Client: My minibinder covers a surface that runs from the helices at the start of its target onto the neighbouring strand and loops. The target is a leucine-rich repeat domain-containing protein from Victivallis vadensis.

Target sequence: MMSVSGKLTAIADQIRTHYGISGNMSIADMIRVINAGKSLIDRTLTSVTIPGGVTSIGTRAFQNCTALTSITIPNSVTTIGTRAFQNCTALTSITIPNSVTSIGDYAFSSCSALTSIVIPSSVTSIGGGAFQGCTNLTDIYCGFAEGAVSGAPWDAPDTTTIHYNATT

Starting binder, 77 residues: DDDDEDEKLFKKFASYVLSKLEEFGKKEDLEKYSNIQVMKIMRLYGSIFAQKNNLTEEQFDSNTKKLHVYIVEKYGQ

Computed backbone of the complex, before any changes:
């Protein structure tokens, strides 16, 4: 069984390897190298299961996770924040649980591999630009009536069909 | 001053994220998760703190990177 500190030690070693951090490097130099380098998480994360009990996917939580193809969002999540999945260019589908009431500005912006999305009837707010740049998005299935959530089409492509009162 | 406020913010950010990771580790066997998955879980907790405390994008990015440095400093030597 691995303790939290044991896991953090393994993570520290992986960070050092990725950024080329040496043993006597100052804190300032480490910050400088990390700022100059590419994100370890954004380039390598292909899937994630968000822990139960998480109530919010916060601002930019998965922004630029360009290798992410699948994510499991638990029924405890009520909000998907601003730019939460912006530029997740490999994400082909996502299941938004019926617990979600709010989708933030640009939340799925530039999800260019996303072909369809189901927005459950629990959602009462969708931010501006939520589907901007979703160039392959052909269908949005809304569990709510037309006009119930303002701002449609949330910058979805002109070719996107929005289906209201969908029962999927 | 400004540095003092930034350090106070980071301490709160780091304390929140690491406390949530401790709670997670009590419920889950961390050996089941890759290092990258745990790092994303920590970033997720950071984003929740950021939303609750109205952090700017720049503040969230900065504190996330500081947390990585903190982990390397404390556990990687």
């Amino acid at each position: 069984m691995m303790s939290v500190s044991g896991k953090l030690t393994a993570i520290a070693d992986q960070i050092r390897t990725h950024y080329g951090i040496s043993g006597n490097m100052s804190i300032a130099d480490m910050i400088r190298v990390i700022n100059a380098g590419k994100s370890l998480i954004d380039r390598t994360l292909t899937s994630v299961t968000i822990p139960g009990g998480v109530t919010s996917i916060g601002t930019r939580a998965f922004q630029n996770c360009t290798a992410l193809t699948s994510i499991t969002i638990p029924n405890s999540v009520t909000t998907i924040g601003t730019r939460a999945f912006q530029n997740c260019t490999a994400l082909t589908s996502i299941t938004i649980p019926n617990s979600v009431t709010s989708i933030g500005d640009y939340a799925f912006s530039s999800c260019s591999a996303l072909t369809s999305i189901v927005i459950p009837s629990s959602v009462t707010s969708i931010g501006g630009g939520a589907f901007q740049g979703c160039t392959n998005l052909t269908d949005i299935y809304c569990g709510f009536a037309e006009g119930a959530v303002s701002g449609a089409p949330w910058d979805a492509p002109d070719t996107t069909t929005i289906h209201y009162n969908a029962t999927t | 001053d400004d540095d003092d406020e930034d350090e106070k913010l980071f301490k709160k950010f780091a304390s929140y994220v690491l406390s949530k990771l401790e709670e997670f580790g009590k419920k889950e066997d961390l050996e089941k998760y890759s290092n990258i998955q745990v790092m994303k879980i920590m970033r997720l907790y950071g984003s929740i703190f950021a939303q609750k405390n109205n952090l700017t994008e720049e503040q969230f990015d900065s504190n996330t990177k500081k947390l990585h440095v903190y982990i390397v400093e404390k556990y990687g030597q």

Consultant: That surface mixes hydrophobic patches with polar and charged side chains. Binder helix 1 sits by target V4, L8 and P51, helix 2 reaches from target K7 across to the loops, and helix 3 lies mostly against the target's helices. All the structures and outcomes here are computed, not measured.

Client: What happens with L to F at position 30 and V to Y at position 69 of the binder?

Consultant: Predicted binding is far weaker, so the starting design stays. Binder L30, in a loop, rests against target V4 and K7, while V69 in helix 3 fits among target I27, M30 and I31. The variant has no reliable placement. Either ring might crowd its site, but their effects can't be separated.

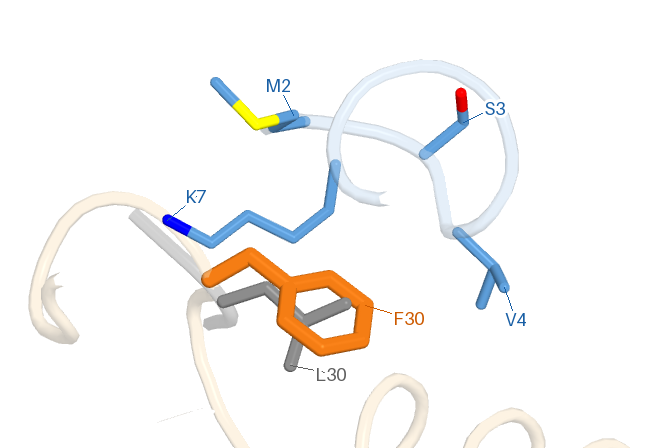
L to F at position 30 near target M2, S3, V4 and K7, with the old side chain gray, the new one orange and target residues blue. Dashes in these pictures mark polar contacts in a single prediction; the text goes by what most predictions agree on, which may be fewer bonds.

Client: And E to K at position 22 with M to L at position 39?

Consultant: The ranking is essentially unchanged, and neither swap is kept. Position 22 in helix 1 touches target V4 with either charge. In helix 2, leucine meets the same target residues as methionine, I11, I15, L40 and I41, which suggests that this patch accepts a similarly sized hydrophobic side chain.

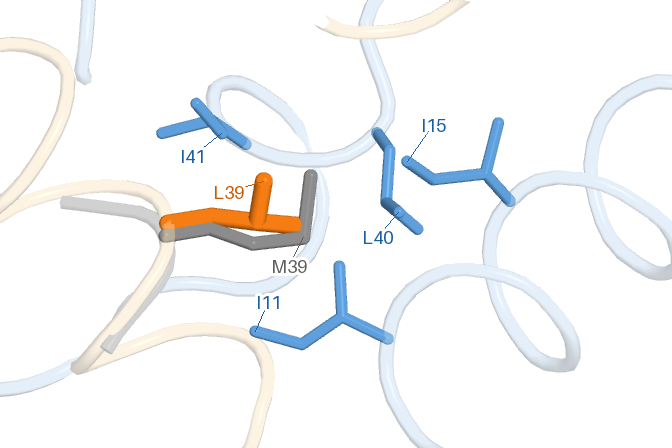
M to L at position 39, with target I11, I15, L40 and I41.

Client: How about V to I at position 38 and R to K at position 43?

Consultant: This variant ranks higher and becomes the best design so far. Both sit in helix 2. Isoleucine keeps valine's contacts with target K7 and I11. Lysine only grazes target I41, giving up arginine's salt bridge to D42 and hydrogen bond to the R60 backbone. Fuller packing at 38 might outweigh those losses, but neither swap is tested alone.

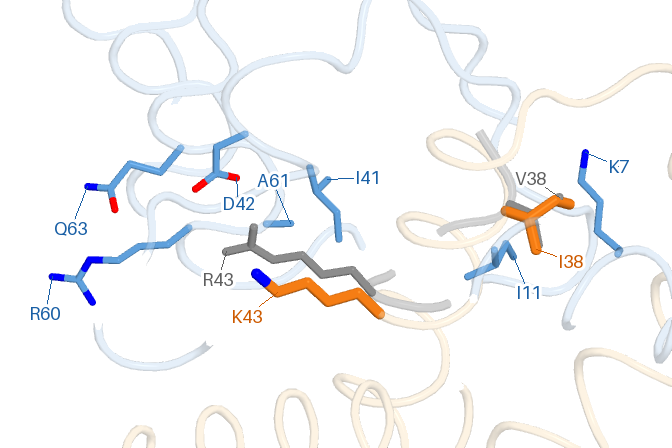
V to I at position 38 and R to K at position 43, with target K7, I11, I41, D42 and R60.

Client: What does V to L at position 69 do?

Consultant: It sharply weakens predicted binding and is dropped. Valine's contacts with target I27, M30 and I31 give way to an uncertain binding arrangement. Both residues are hydrophobic, so I infer that shape matters: leucine is longer and branches farther from the backbone.

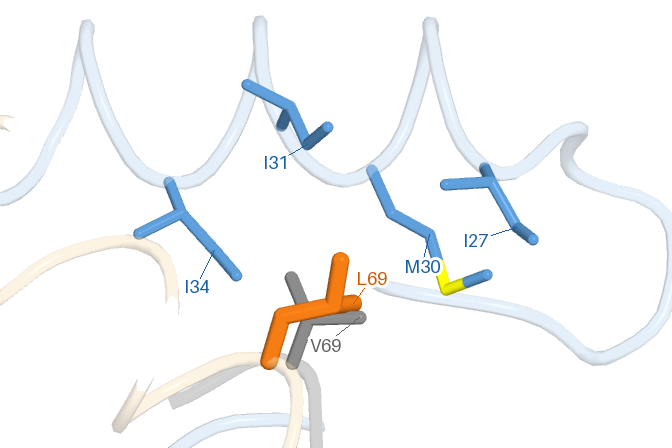
V to L at position 69, beside target I27, M30, I31 and I34.

Client: What about L to Q at position 30 plus N to D at position 35?

Consultant: The pair ranks far lower, so neither stays. Binder L30 touches target V4, and N35 in helix 2 hydrogen-bonds to target K7 and Q14 while lying against A10 and I11. The new contacts can't be trusted. Glutamine is more polar than leucine, and aspartate lacks asparagine's hydrogen-bond donor, so either could be responsible.

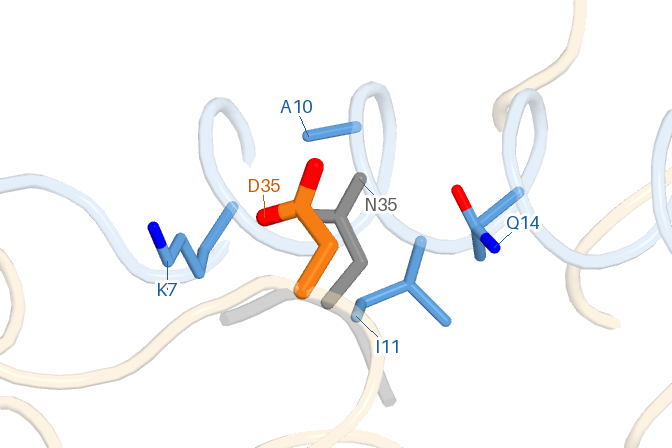
N to D at position 35, with target K7, A10, I11 and Q14.

Client: And H to F at position 68 with E to W at position 73?

Consultant: Predicted binding is weaker, and both are discarded. In helix 3, H68 meets target I15, and E73 meets target I27 and M30. Phenylalanine instead just brushes target V33, and tryptophan skims R16 and M25. Binder L21 also loses target L8. The larger rings apparently fail to settle into the original sites.

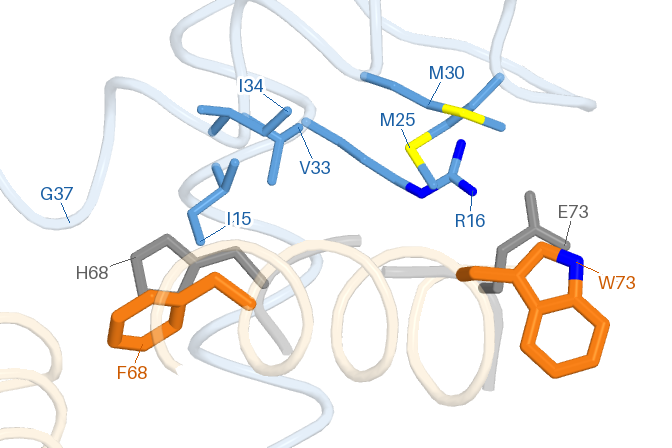
H to F at position 68 and E to W at position 73, with target I15, R16, M25, M30 and V33.

Client: How do F to L at position 13 and F to M at position 24 fare?

Consultant: Together they strengthen predicted binding, and both helix 1 swaps join the best design so far. Position 13 has no consistent target contact either way, and 24 stays against target P51. Elsewhere, binder D29, I41 and Y45 gain contacts with target M1, V48 and V54, respectively. The binder may seat better, though neither swap can be singled out.

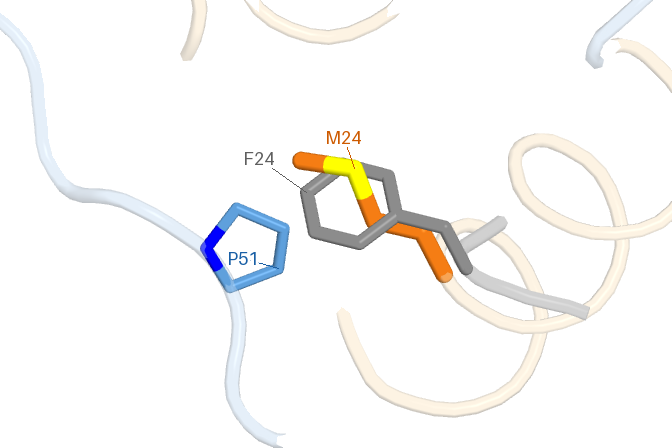
F to M at position 24, beside target P51.

Client: What about E to D at position 31?

Consultant: It ranks far lower, so glutamate stays. This loop residue touches target M2 before the swap and both M1 and M2 afterwards, while binder V69 loses target I27. Aspartate keeps the charge on a shorter side chain, and the contacts don't explain so large a drop.

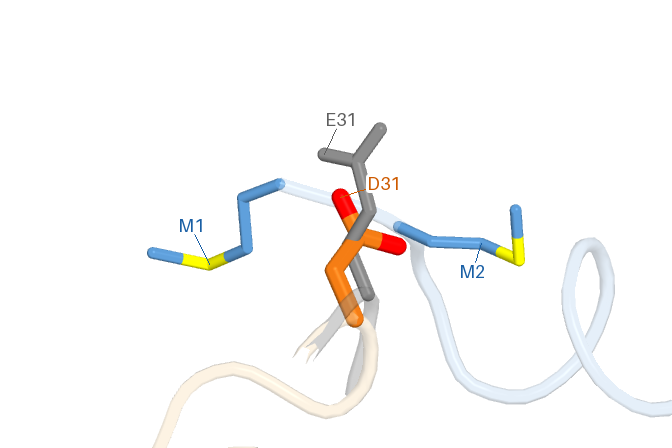
E to D at position 31, with target M1 and M2.

Client: And L to E at position 21 together with M to L at position 39?

Consultant: Predicted binding is much weaker, and neither is adopted. Binder L21 in helix 1 covers target V4 and L8, and M39 covers target I11, I15, L40 and I41. The variant can't be placed with confidence. Leucine at 39 is tolerated in an earlier pairing, so I suspect the charge introduced at 21 against a hydrophobic surface.

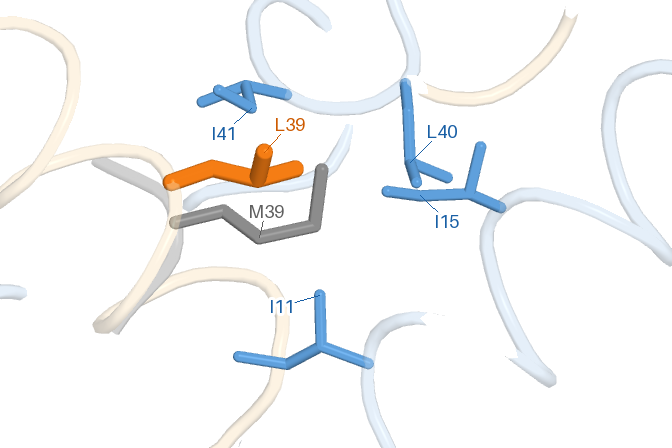
M to L at position 39, overlaid on the earlier design's pose, with target I11, I15, L40 and I41.

Client: What comes of K to E at position 65?

Consultant: A far lower ranking, so lysine remains. From helix 3 it lies along target I34 and N35 and hydrogen-bonds to the latter. No dependable pose emerges with glutamate, which is shorter, oppositely charged and unable to donate that bond. Any of those differences could matter.

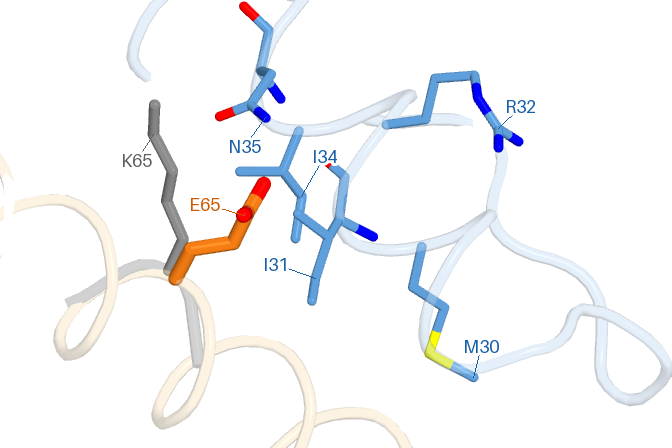
K to E at position 65, overlaid on the earlier design's pose, with target M30, I31, R32, I34 and N35.

Client: How about D to G at position 29?

Consultant: That ranks lower and is left out. The loop aspartate touches target M1 and hydrogen-bonds to the M2 backbone, whereas glycine hardly reaches M1. Binder K65 also loses target I34. Removing the side chain may release a tether and loosen the loop.

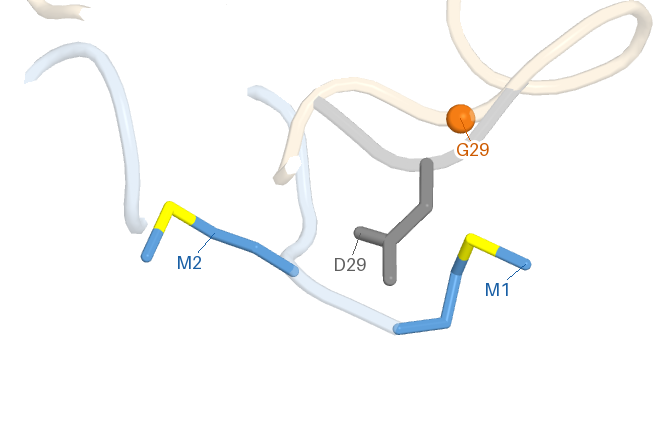
D to G at position 29, near target M1 and M2.

Client: And E to M at position 22 with I to R at position 41?

Consultant: Predicted binding falls steeply, so both are dropped. Binder E22 touches target V4, and binder I41 in helix 2 rests on target V48 and P51. Where the replacements sit is unclear. A long, charged arginine plausibly suits that hydrophobic spot poorly, but the methionine could contribute too.

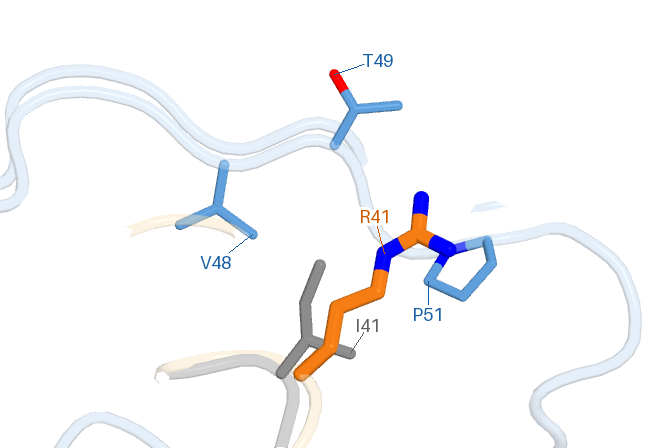
I to R at position 41, with target V48, T49 and P51.

Client: What about N to S at position 35 and V to A at position 69?

Consultant: This variant ranks far below the best design so far and is set aside. It has no trustworthy pose. Serine may be too short for asparagine's hydrogen bonds to target K7 and Q14, and alanine may underfill valine's place among target I27, M30 and I31.

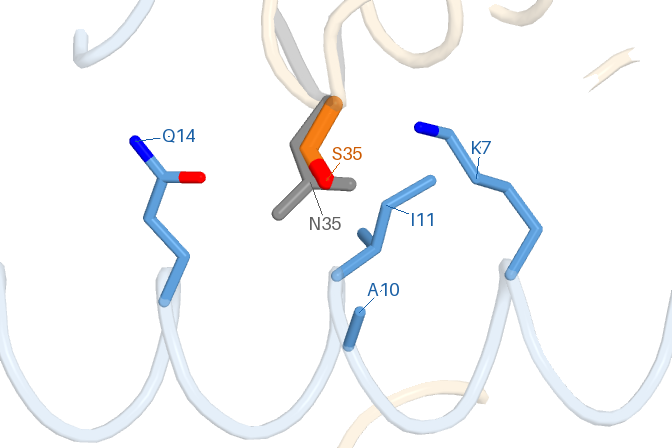
N to S at position 35, overlaid on the earlier design's pose, with target K7, A10, I11 and Q14.

Client: What does Q to L at position 77 do?

Consultant: It makes predicted binding far weaker, so glutamine stays. At the binder's C-terminus, glutamine has no lasting target contact, and leucine only brushes target R16. That small difference doesn't account for the result.

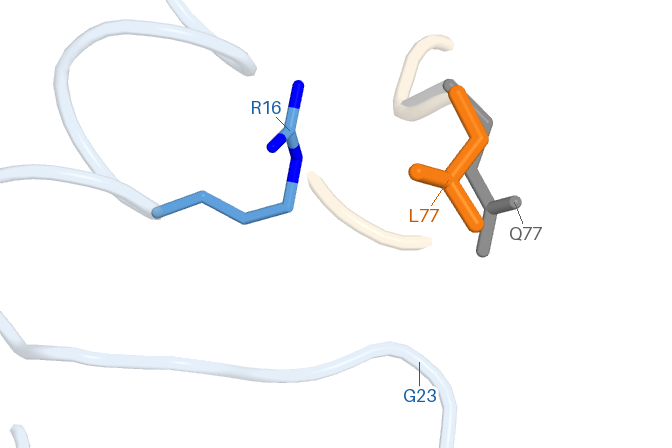
Q to L at position 77, near target R16 and G23.

Client: And M to W at position 39?

Consultant: The ranking drops a long way, and methionine is retained. Tryptophan still meets target I11, I15 and I41 but loses L40. Binder I36 loses target L40 too, and binder Q37 and K65 lose hydrogen bonds. Despite gains elsewhere, including a salt bridge from binder D61 to target R60, the bulky ring seems to disturb the fit.

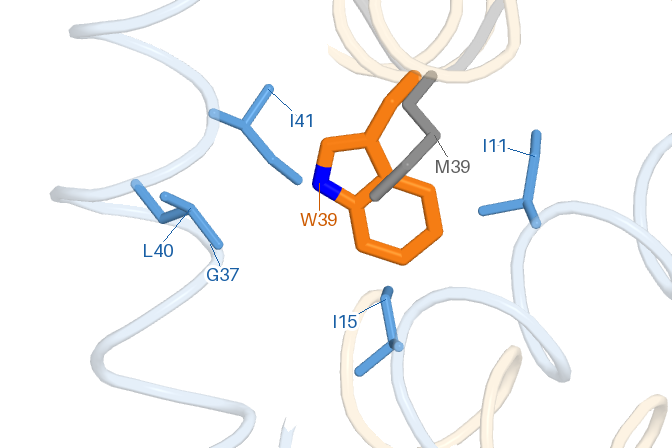
M to W at position 39, with target I11, I15, G37, L40 and I41.

Client: How does K to S at position 40 fare?

Consultant: Predicted binding is stronger, making this the best design so far. Lysine in helix 2 touches target I41, L45 and F62 and hydrogen-bonds to the A61 backbone, while serine keeps only L45. A few other contacts go too, but binder S47 now lies against target G58 and A61 and hydrogen-bonds to the G58 backbone. The smaller residue may let the helix settle against that loop.

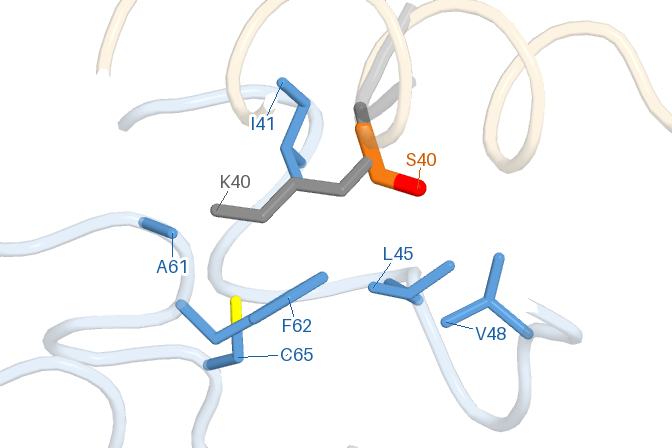
K to S at position 40, with target I41, L45, A61 and F62.

Client: What about Q to H at position 51?

Consultant: It ranks lower and isn't kept. Glutamine in helix 2 hydrogen-bonds to the backbone of target T59. Histidine finds no stable contact, and binder I48 loses target S56. The stiffer ring probably can't reproduce glutamine's bonding geometry.

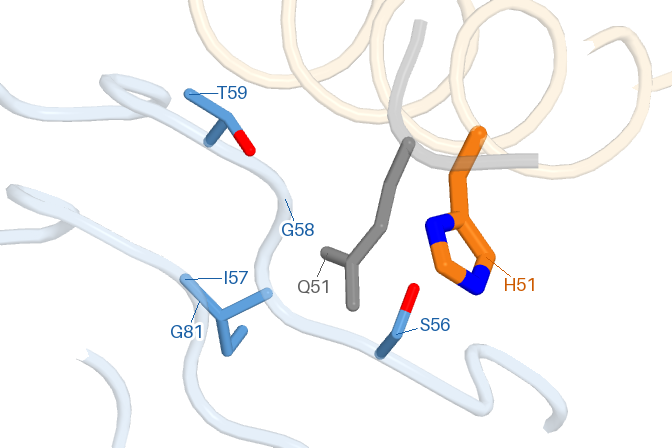
Q to H at position 51, with target S56, I57, G58 and T59.

Client: And V to D at position 69?

Consultant: Predicted binding is far weaker, so valine stays. It sits against target M30 and I31, whereas aspartate only skims M30, V33 and I34. Binder S47 and Q51 also lose their hydrogen bonds to the target backbone. Burying a charge is probably costly here, and the leucine result suggests that the site selects for shape as well.

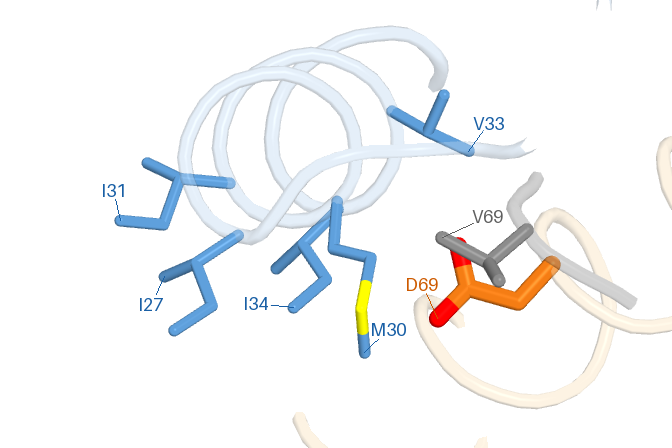
V to D at position 69, with target I27, M30, I31, V33 and I34.

Client: Which design comes out best overall?

Consultant: The one carrying F to L at position 13, F to M at position 24, V to I at position 38, K to S at position 40 and R to K at position 43. It ranks far above the start, and its interface is confidently predicted.

Final sequence: DDDDEDEKLFKKLASYVLSKLEEMGKKEDLEKYSNIQIMSIMKLYGSIFAQKNNLTEEQFDSNTKKLHVYIVEKYGQ

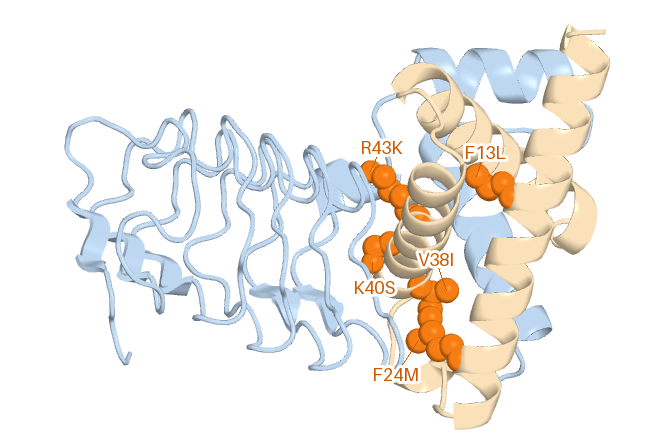
The whole final complex, with the target pale blue, the binder pale orange and side chains that differ from the start as orange spheres.

Client: So what does this target want from a binder?

Consultant: The predictions favor moderately sized hydrophobic side chains on its hydrophobic patches: binder L21 against target V4 and L8, I38 against target I11, M39 against target I11, I15, L40 and I41, and binder M24 and I41 around target P51. At 69, they favor compact valine against target M30 and I31.

Around that core they favor polar residues with the right reach: binder N35 for target K7 and Q14, Q51 for the target T59 backbone, and K65 beside target N35. In the final model, binder K43 and E57 form salt bridges with target D42 and R60. Small serine is preferred to lysine at 40, and binder D29, E31 and Q77 are best retained, though the reasons for the latter two are unclear.

They argue against tryptophan at 39, aspartate or leucine at 69 and a reversed charge at 65. Less certainly, because those swaps come in pairs, they also disfavor charges at 21 and 41 and larger rings at 68 and 73.